# Side-chain changes in a minibinder against a bacterial HTH Mu-type domain-containing protein

The target was an HTH Mu-type domain-containing protein from bacteria, represented by this sequence: MPDIPCTHVTVTPLVVRPRDMDADRNVNNAVYFEYFHQSRLEHLARLGLWNPRSPQDDNVFALAENTCRYLARSFYGDVLSIWTATHAVGQSSFQLIYRVWRQNDDALIAASHSVQVWLDGSNRPTALPPHVRERLTASLCTDLPNMPSRE

The starting minibinder had this sequence: SAAIFEALARGVRRYARRLHSPELRRHMMERLLALARPFSDGSEEDERNIEELKRVAREAQEFAER

Predicted structure:
């Protein structure tokens, strides 16, 4: 597991639960998106863009895209660390990237990205408010490390 | 259960050195300690594991603050 390349990378630890596994006794592929949902909210909270105690904030994001590349299996009892970074900031959207590391053996388990879109009251994409754009831009980190070579 | 406590302790040591602010380090240590709680049954072994995890977190924070 490499060094964290930027100060604004958010690290979300979790332990794989028995409920996370499917019949093959490894984490169900769909459950990783639940992990990314948690880490996304923690990242946004750290940036001051989401407050769990005030859910009626003006910050309204829709998830337009969410992907996952599965690199290794994980199992009940694994302790995972999800790294979340702001990768790009667009006019009305921003992209986050994720890396799932297993603390037990430093393995890279999964790599992901998501695209969030700011919506107006008619559910249409609209420009990011200045304070949102400023905080996302200040948190940009484009050098999050990928999987080591398979040699 | 011992594997979970060892993995959590590895996380404590690792992130104490890698997080840049004392506040983020404290928050991370609290998160890792909280993850241990559901895996303790009150046995002497689990209480030792919890106390060791607390000691590692405290030492890591003190070192990083110097």
């Amino acid at each position: 597991m490499p060094d964290i390349p930027c100060t604004h990378v958010t690290v979300t630890p979790l332990v794989v639960r028995p409920r996370d596994m499917d019949a093959d006794r490894n984490v169900n592929n769909a459950v990783y998106f639940e992990y990314f949902h948690q880490s996304r909210l923690e990242h946004l909270a750290r940036l001051g863009l989401w407050n769990p105690r005030s859910p009626q904030d003006d910050n309204v994001f829709a998830l337009a895209e969410n992907t996952c590349r599965y690199l290794a299996r994980s199992f009940y009892g694994d302790v995972l660390s999800i790294w979340t970074a702001t990768h790009a900031v667009g006019q009305s959207s921003f992209q986050l990237i994720y890396r799932v590391w297993r603390q037990n053996d430093d393995a890279l388990i999964a790599a992901s990205h998501s695209v969030q879109v700011w919506l107006d009251g008619s559910n249409r994409p609209t420009a990011l408010p200045p304070h949102v754009r400023e905080r996302l831009t200040a948190s940009l980190c484009t050098d999050l490390p990928n999987m080591p070579s398979r040699e | 259960s011992a594997a979970i406590f060892e993995a959590l302790a590895r996380g404590v040591r690792r992130y104490a050195r890698r997080l840049h602010s004392p506040e983020l380090r404290r928050h991370m240590m609290e998160r890792l300690l909280a993850l241990a709680r559901p895996f303790s049954d009150g046995s002497e072994e689990d209480e030792r594991n919890i106390e060791e995890l607390k000691r590692v977190a405290r030492e890591a924070q003190e070192f990083a603050e110097r």

Nothing was measured experimentally; all structures and binding outcomes are computational predictions.

## 1. Position 35

The binder was changed from L to V at position 35, and predicted binding was impaired. In the starting design, which remained the template, L35 on the second helix lay against target P13, L14 and V15. The mutant could not be placed reliably on the target. Valine is shorter and less suited to a helix, and may have covered this nonpolar patch poorly.

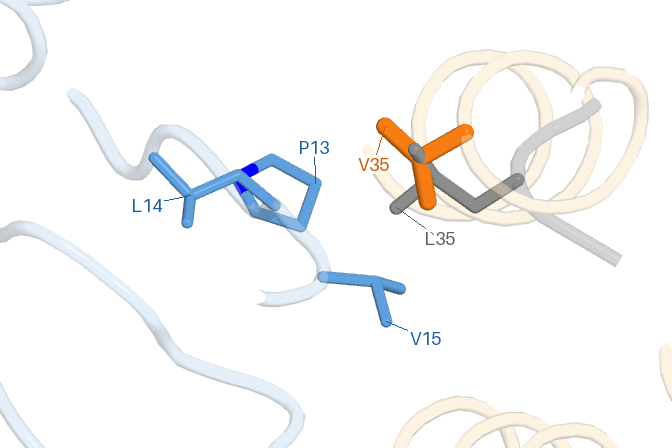
L to V at position 35, with the old side chain in gray, the new one in orange, and target P13, L14 and V15 in blue. These views use one predicted model apiece and draw its polar contacts as dashes; the text goes by what most predictions agree on, which may be fewer bonds.

## 2. Positions 3, 4, 8 and 14

By the model's reckoning, the mutant with A to L at position 3, I to K at 4, L to E at 8 and R to P at 14 was a weaker binder than the template. No dependable binding mode emerged. Binder I4 and L8 had rested on target G77 and V79, and binder R14 had formed a salt bridge with target D106. Charges at nonpolar contacts and a proline within the first helix were both plausible causes.

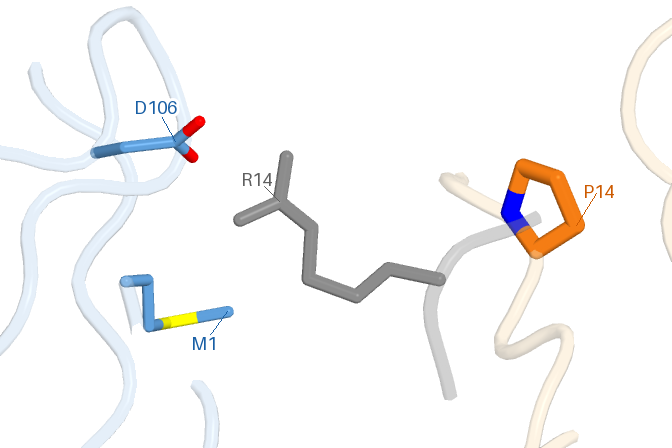
R to P at position 14, laid onto the template's pose beside target M1 and D106.

## 3. Positions 3, 4, 15 and 18

The next mutant combined A to G at position 3, I to Q at 4, Y to I at 15 and R to E at 18; the computed verdict was detrimental. Its placement was uncertain. Isoleucine could not supply the hydrogen bonds that binder Y15 had made to target S81 and W83, and glutamate reversed the charge that had paired binder R18 with target D3. The cost of each change could not be separated.

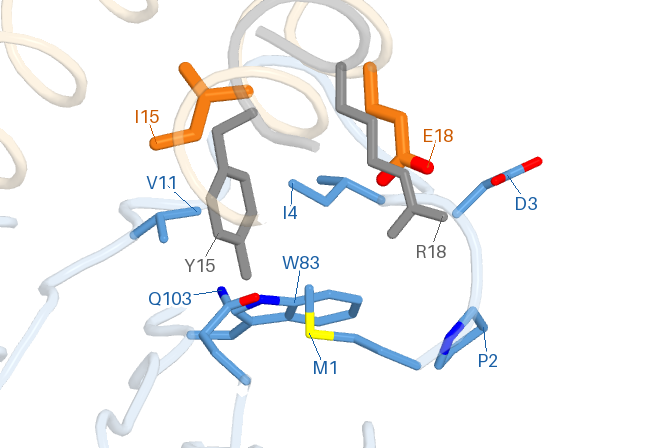
Y to I at position 15 and R to E at 18, near target P2, D3, I4, V11 and W83.

## 4. Positions 4, 8, 11 and 20

As far as predicted binding went, the combination of I to M at position 4, L to F at 8, G to K at 11 and H to L at 20 was detrimental. The backbone of binder G11 had hydrogen-bonded to target Q103, and binder H20 had touched target T7. Larger side chains at 8 and 11 may have crowded the first helix's close approach, but there was no trustworthy complex to confirm this.

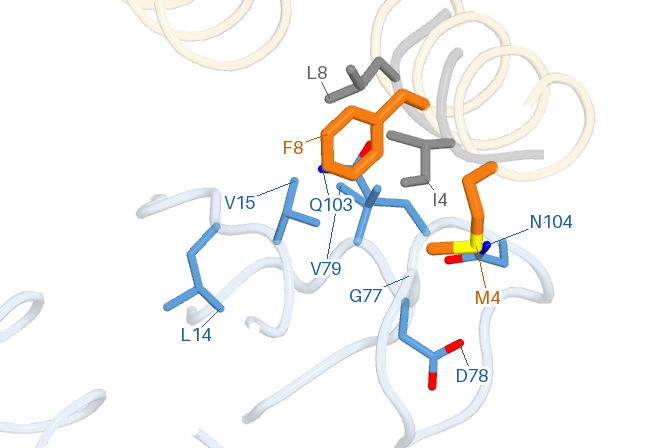
I to M at position 4 and L to F at 8, superimposed on the template's pose near target V15, G77 and V79.

## 5. Position 24

When L to D at position 24 was introduced into the template, predicted binding was greatly improved. Leucine, early in the second helix, had merely leaned on target R46, whereas aspartate formed a salt bridge with it. The binder's loop also gained contacts with target I4: L19 packed against it and H20 hydrogen-bonded to its backbone. A complementary charge apparently suited the arginine better than a hydrocarbon did. This mutant became the template.

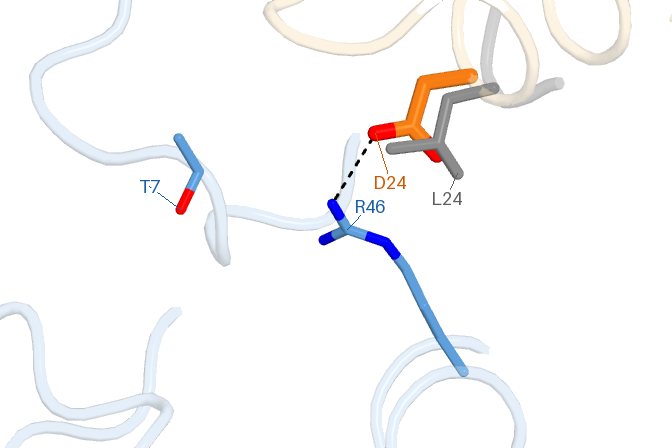
L to D at position 24, with target T7 and R46.

## 6. Positions 2, 20, 26 and 39

With A to S at position 2, H to K at 20, R to E at 26 and F to E at 39, predicted binding suffered badly. The mutant's position on the target was unresolved. Binder A2 and R26 had made no lasting contact, so suspicion fell on H20, which had engaged target I4 and T7, and on F39, which had covered target V15 and Y76.

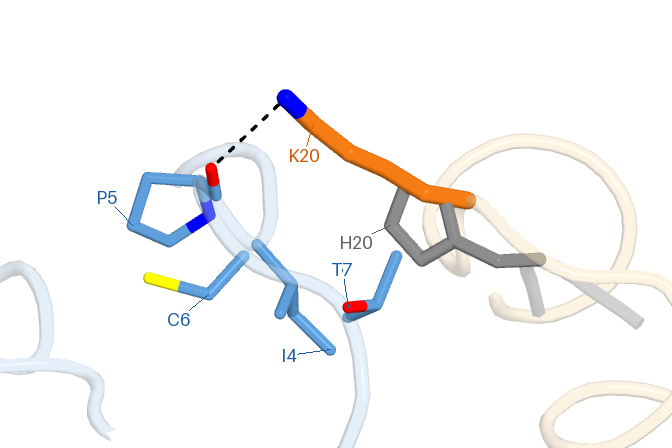
H to K at position 20, with target I4, P5, C6 and T7.

## 7. Position 15

The binder was changed from Y to F at position 15, and what followed was a predicted impairment. The ring still lay against target M1, I4 and V11, but the hydrogen bonds to target S81 and W83 disappeared, as did the packing on S81. Phenylalanine lacks only the hydroxyl, so that group probably helped to secure the ring in this pose.

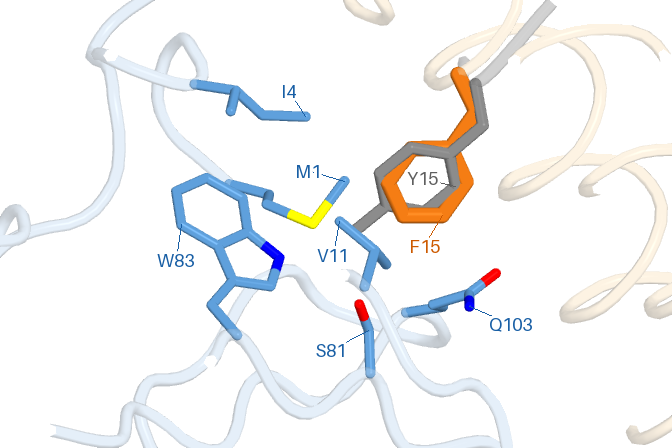
Y to F at position 15, among target M1, I4, V11, S81 and W83.

## 8. Position 19

By the model's reckoning, L to A at position 19 gave a far weaker binder than the template. L19 had reached from the loop between the first two helices to target I4, and the mutant found no convincing fit. A methyl group was presumably too small to replace leucine's nonpolar surface.

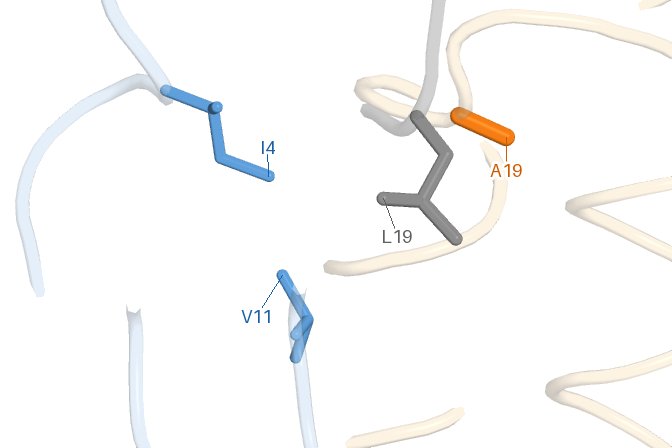
L to A at position 19, overlaid on the template's pose with target I4 and V11.

## 9. Positions 4, 8, 31 and 32

For I to L at position 4, L to F at 8, R to Y at 31 and L to I at 32, the computed verdict was detrimental. Binder Y31 hydrogen-bonded to target Q38 and E42, replacing arginine's salt bridge to E42. Binder I32 stayed on target P13 and binder F8 added target V15, but L4 only grazed the surface. Contacts from binder G11 to target Q103 and from binder F39 to target Y76 also lapsed. The gains seemingly did not repay the losses.

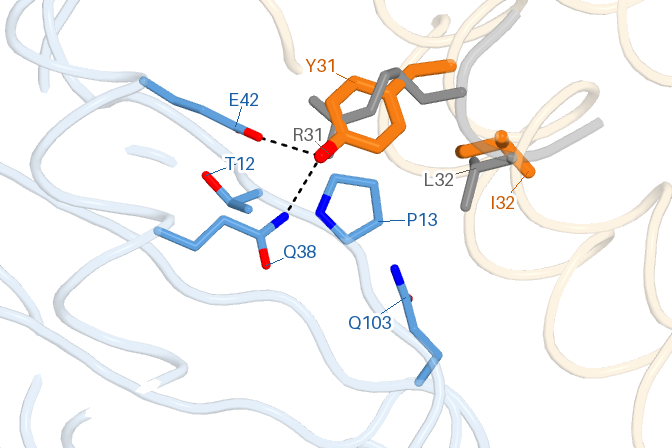
R to Y at position 31 and L to I at 32, with target P13, Q38 and E42.

## 10. Position 35

As far as modelled binding went, L to S at position 35 was severely detrimental. A small polar residue replaced the leucine that had spanned target P13, L14 and V15, and no well-defined complex resulted. Together with the valine mutant, this suggested that the patch needed both reach and nonpolar character.

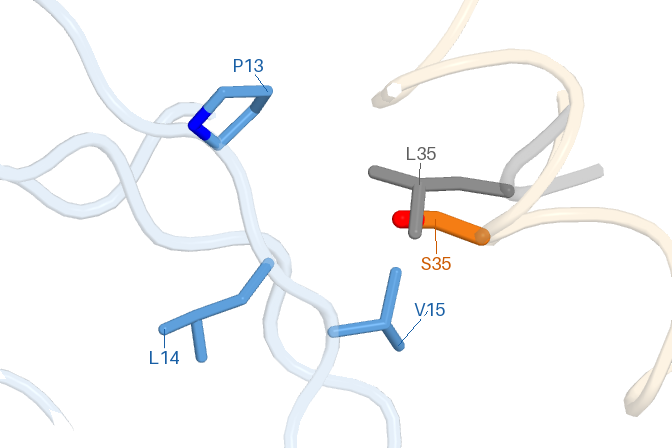
L to S at position 35, with target P13, L14 and V15.

## 11. Position 39

When F to E at position 39 was introduced alone, predicted binding was improved. Glutamate kept the contact with target V15 and gave up target Y76, which binder I4 now touched. The hydrogen bond to target Q103 passed from the backbone of binder G11 to that of A7. These exchanges did not clearly explain the gain, though the ring was evidently dispensable. The mutant, carrying D24 and E39, became the template.

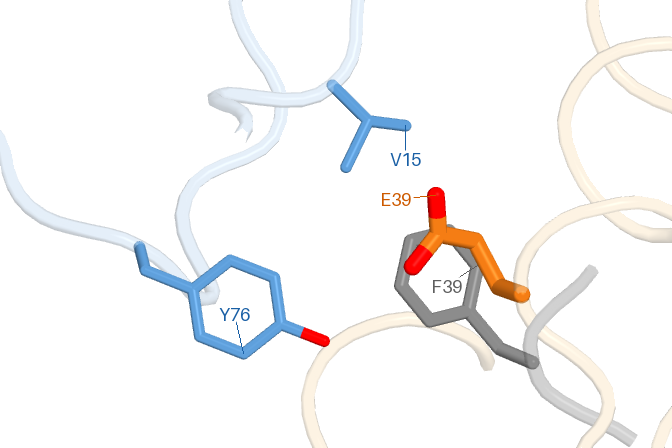
F to E at position 39, with target V15 and Y76.

## 12. Positions 10, 11, 15 and 20

With R to Q at position 10, G to A at 11, Y to A at 15 and H to R at 20, computed binding suffered heavily. The mutant could not be positioned with confidence. Binder R10 had hydrogen-bonded to the backbone of target Q103 and N104 and paired with target D106. Losing that charge may have mattered, but the rings of binder Y15 and H20 were removed at the same time.

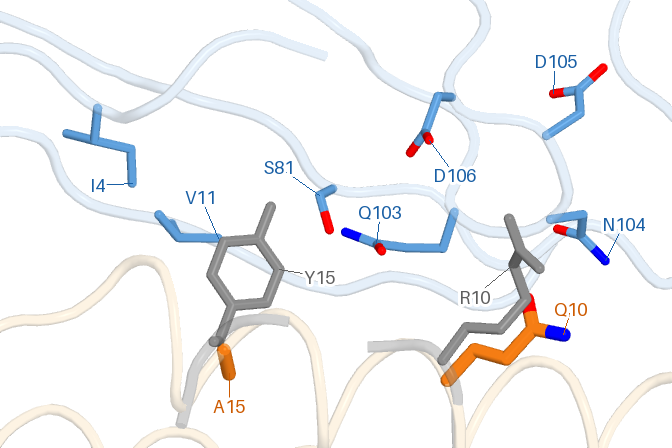
Y to A at position 15 and R to Q at 10, near target I4, V11, S81, Q103, N104 and D106.

## 13. Positions 8, 24, 31 and 39

The binder received L to M at position 8, D to G at 24, R to H at 31 and E to Y at 39, and a large predicted impairment followed. Its binding geometry was left in doubt. Binder D24 and R31 had formed salt bridges with R46 and E42, respectively, in a helical stretch of the target. Glycine and a mostly neutral histidine were unlikely to sustain those pairings, although neither change was tested alone.

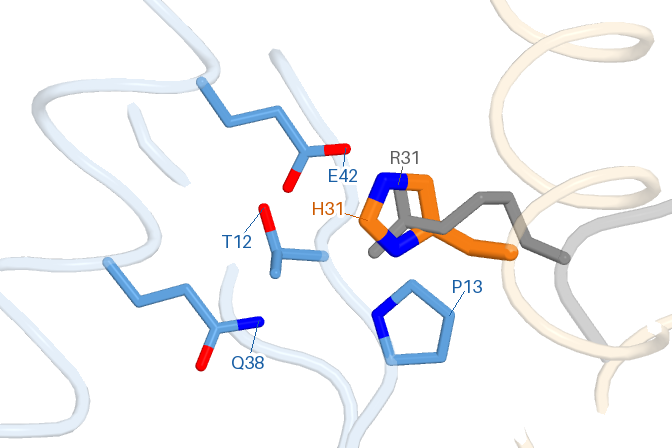
R to H at position 31, with target T12, P13, Q38 and E42.

## 14. Position 15

By the model's reckoning, the mutant with Y to S at position 15 bound far more weakly than the template. It adopted no clear orientation. Serine retained a hydroxyl, but was probably too short to reach target S81 and W83 or to cover target M1, I4 and V11. In this template, a hydroxyl without the ring did not appear to be enough.

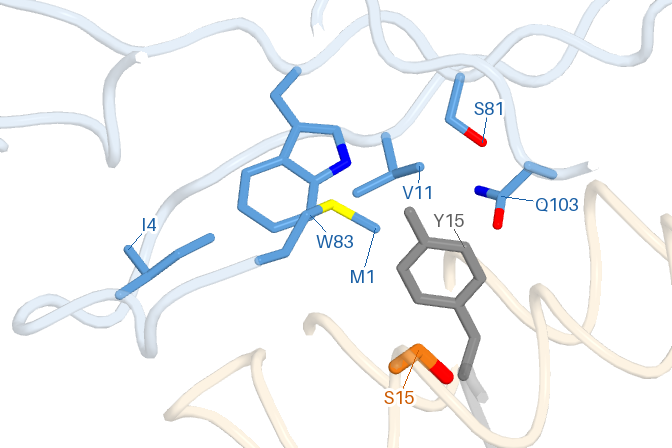
Y to S at position 15, among target M1, I4, V11, S81 and W83.

## 15. Position 20

H to K at position 20 was assessed alone; the computed verdict was strongly detrimental. Histidine had hydrogen-bonded to the backbone of target I4 and lain against target C6 and T7. Lysine touched target P5 and C6 without that bond, and the backbone bond to target Q103 reverted from binder A7 to G11. The compact ring seemed to fit this target loop better in the template's arrangement.

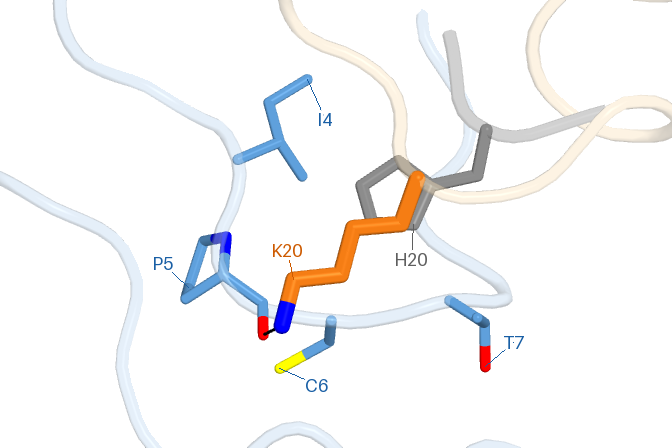
H to K at position 20, beside target I4, P5, C6 and T7.

## 16. Positions 11, 14, 15 and 35

As far as predicted binding went, combining G to Y at position 11, R to S at 14, Y to T at 15 and L to W at 35 was highly detrimental. No credible complex was obtained. Large rings may have crowded the sites beside target Q103 and P13, while the shortened side chains probably gave up the salt bridge to target D106 and the hydrogen bonds to target S81 and W83.

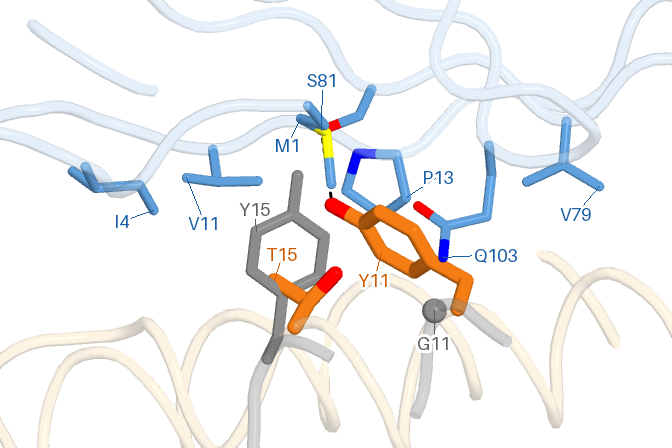
Y to T at position 15 and G to Y at 11, near target V11, P13, V79, S81 and Q103.

## 17. Positions 15, 20, 32 and 38

When Y to G at position 15, H to K at 20, L to H at 32 and P to E at 38 were introduced together, predicted binding was greatly improved, and the mutant became the template.

The binder shifted on the target. Its H32 kept leucine's contact with target P13 and added a hydrogen bond to target Q103. Its E38 formed a salt bridge with target R17, where proline had made no persistent contact. Binder G15 only brushed target W83, against which binder R18 now packed, and binder K20 rested on target P5. In the first helix, I4 moved from target Y76 and G77 to V79, which binder L8 released.

Shrinking position 15 and placing lysine at 20 had each been costly before. The new polar contacts may have outweighed those costs, or removal of the tyrosine may have allowed a different seating. No single change could be credited.

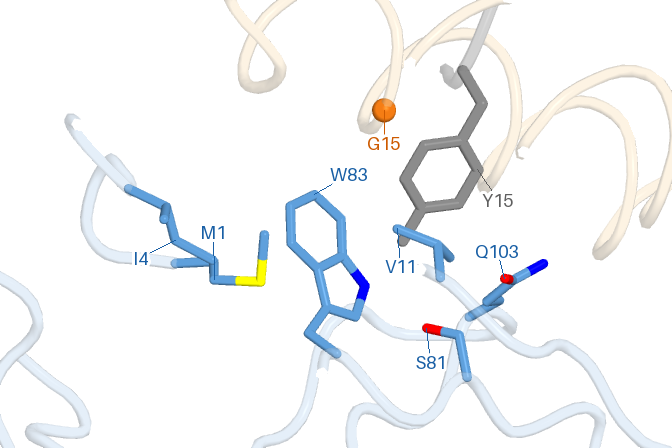
Y to G at position 15, among target I4, V11, S81, W83 and Q103.

## 18. Position 39

On changing E to Y at position 39, predicted binding was essentially unaffected, and the template was kept. In the shifted pose, glutamate touched target V15 and paired with target R17; tyrosine retained only the V15 contact. That salt bridge therefore seemed replaceable, perhaps because neighbouring binder E38 could still pair with the arginine.

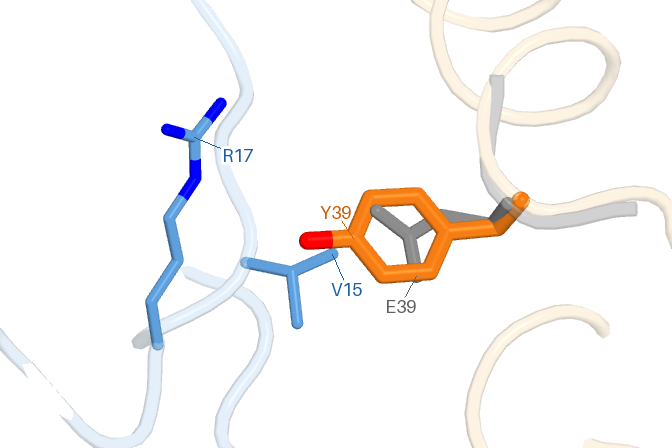
E to Y at position 39, with target V15 and R17.

## 19. Positions 4, 19, 20 and 31

The binder received I to V at position 4, L to D at 19, K to H at 20 and R to M at 31, and predicted binding was sharply impaired. The mutant had no reliable placement. Binder L19 had by now settled against target V9, V11 and W83, a nonpolar cluster likely to disfavor aspartate. Methionine also lacked the charge that had paired binder R31 with target E42. Either loss could have contributed.

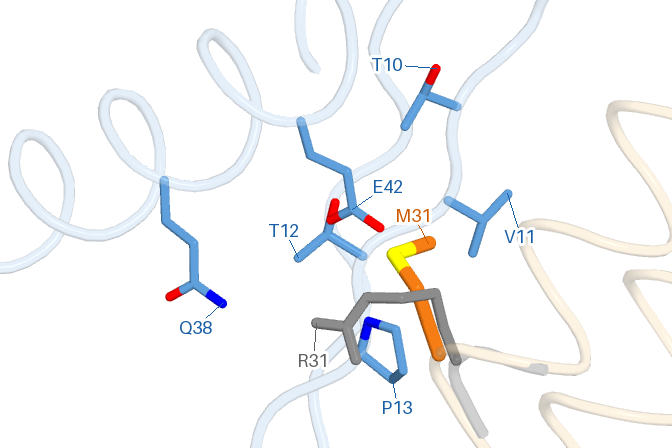
R to M at position 31, laid onto the template's pose near target P13, Q38 and E42.

## The best design and what the target favors

Mutant 17 was the best overall, with far better predicted binding than the start. It carried Y to G at position 15, H to K at 20, L to D at 24, L to H at 32, P to E at 38 and F to E at 39.

Its sequence was: SAAIFEALARGVRRGARRLKSPEDRRHMMERHLALAREESDGSEEDERNIEELKRVAREAQEFAER

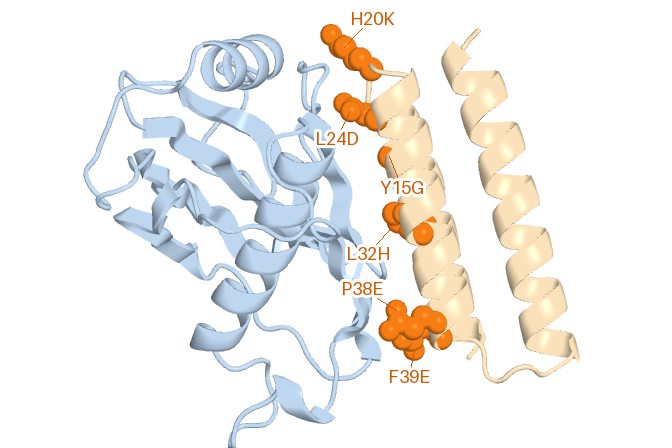
The final complex, with the target in pale blue, the binder in pale orange and the side chains that differ from the start as orange spheres.

The predictions favor nonpolar side chains against the target's strands: leucine at binder position 35 on target P13, L14 and V15, and leucine at 19 on target V9, V11 and W83. Around them they favor complementary charges, most clearly aspartate at 24 opposite target R46. With support only from combined changes, they also favor arginines at 10 and 14 for target D106, at 18 for target D3 and at 31 for target E42, along with glutamate at 38 for target R17 and histidine at 32 for target P13 and Q103. Position 39 accepted glutamate or tyrosine in the final pose.

The preferences at binder positions 15 and 20 depended on context. Tyrosine and histidine were favored in the earlier pose, and glycine and lysine only in company with H32 and E38, so those four changes are best carried as a set. The predictions argue against shortening binder L19 or L35, putting proline in the first helix, or removing the charges that face target E42 and R46.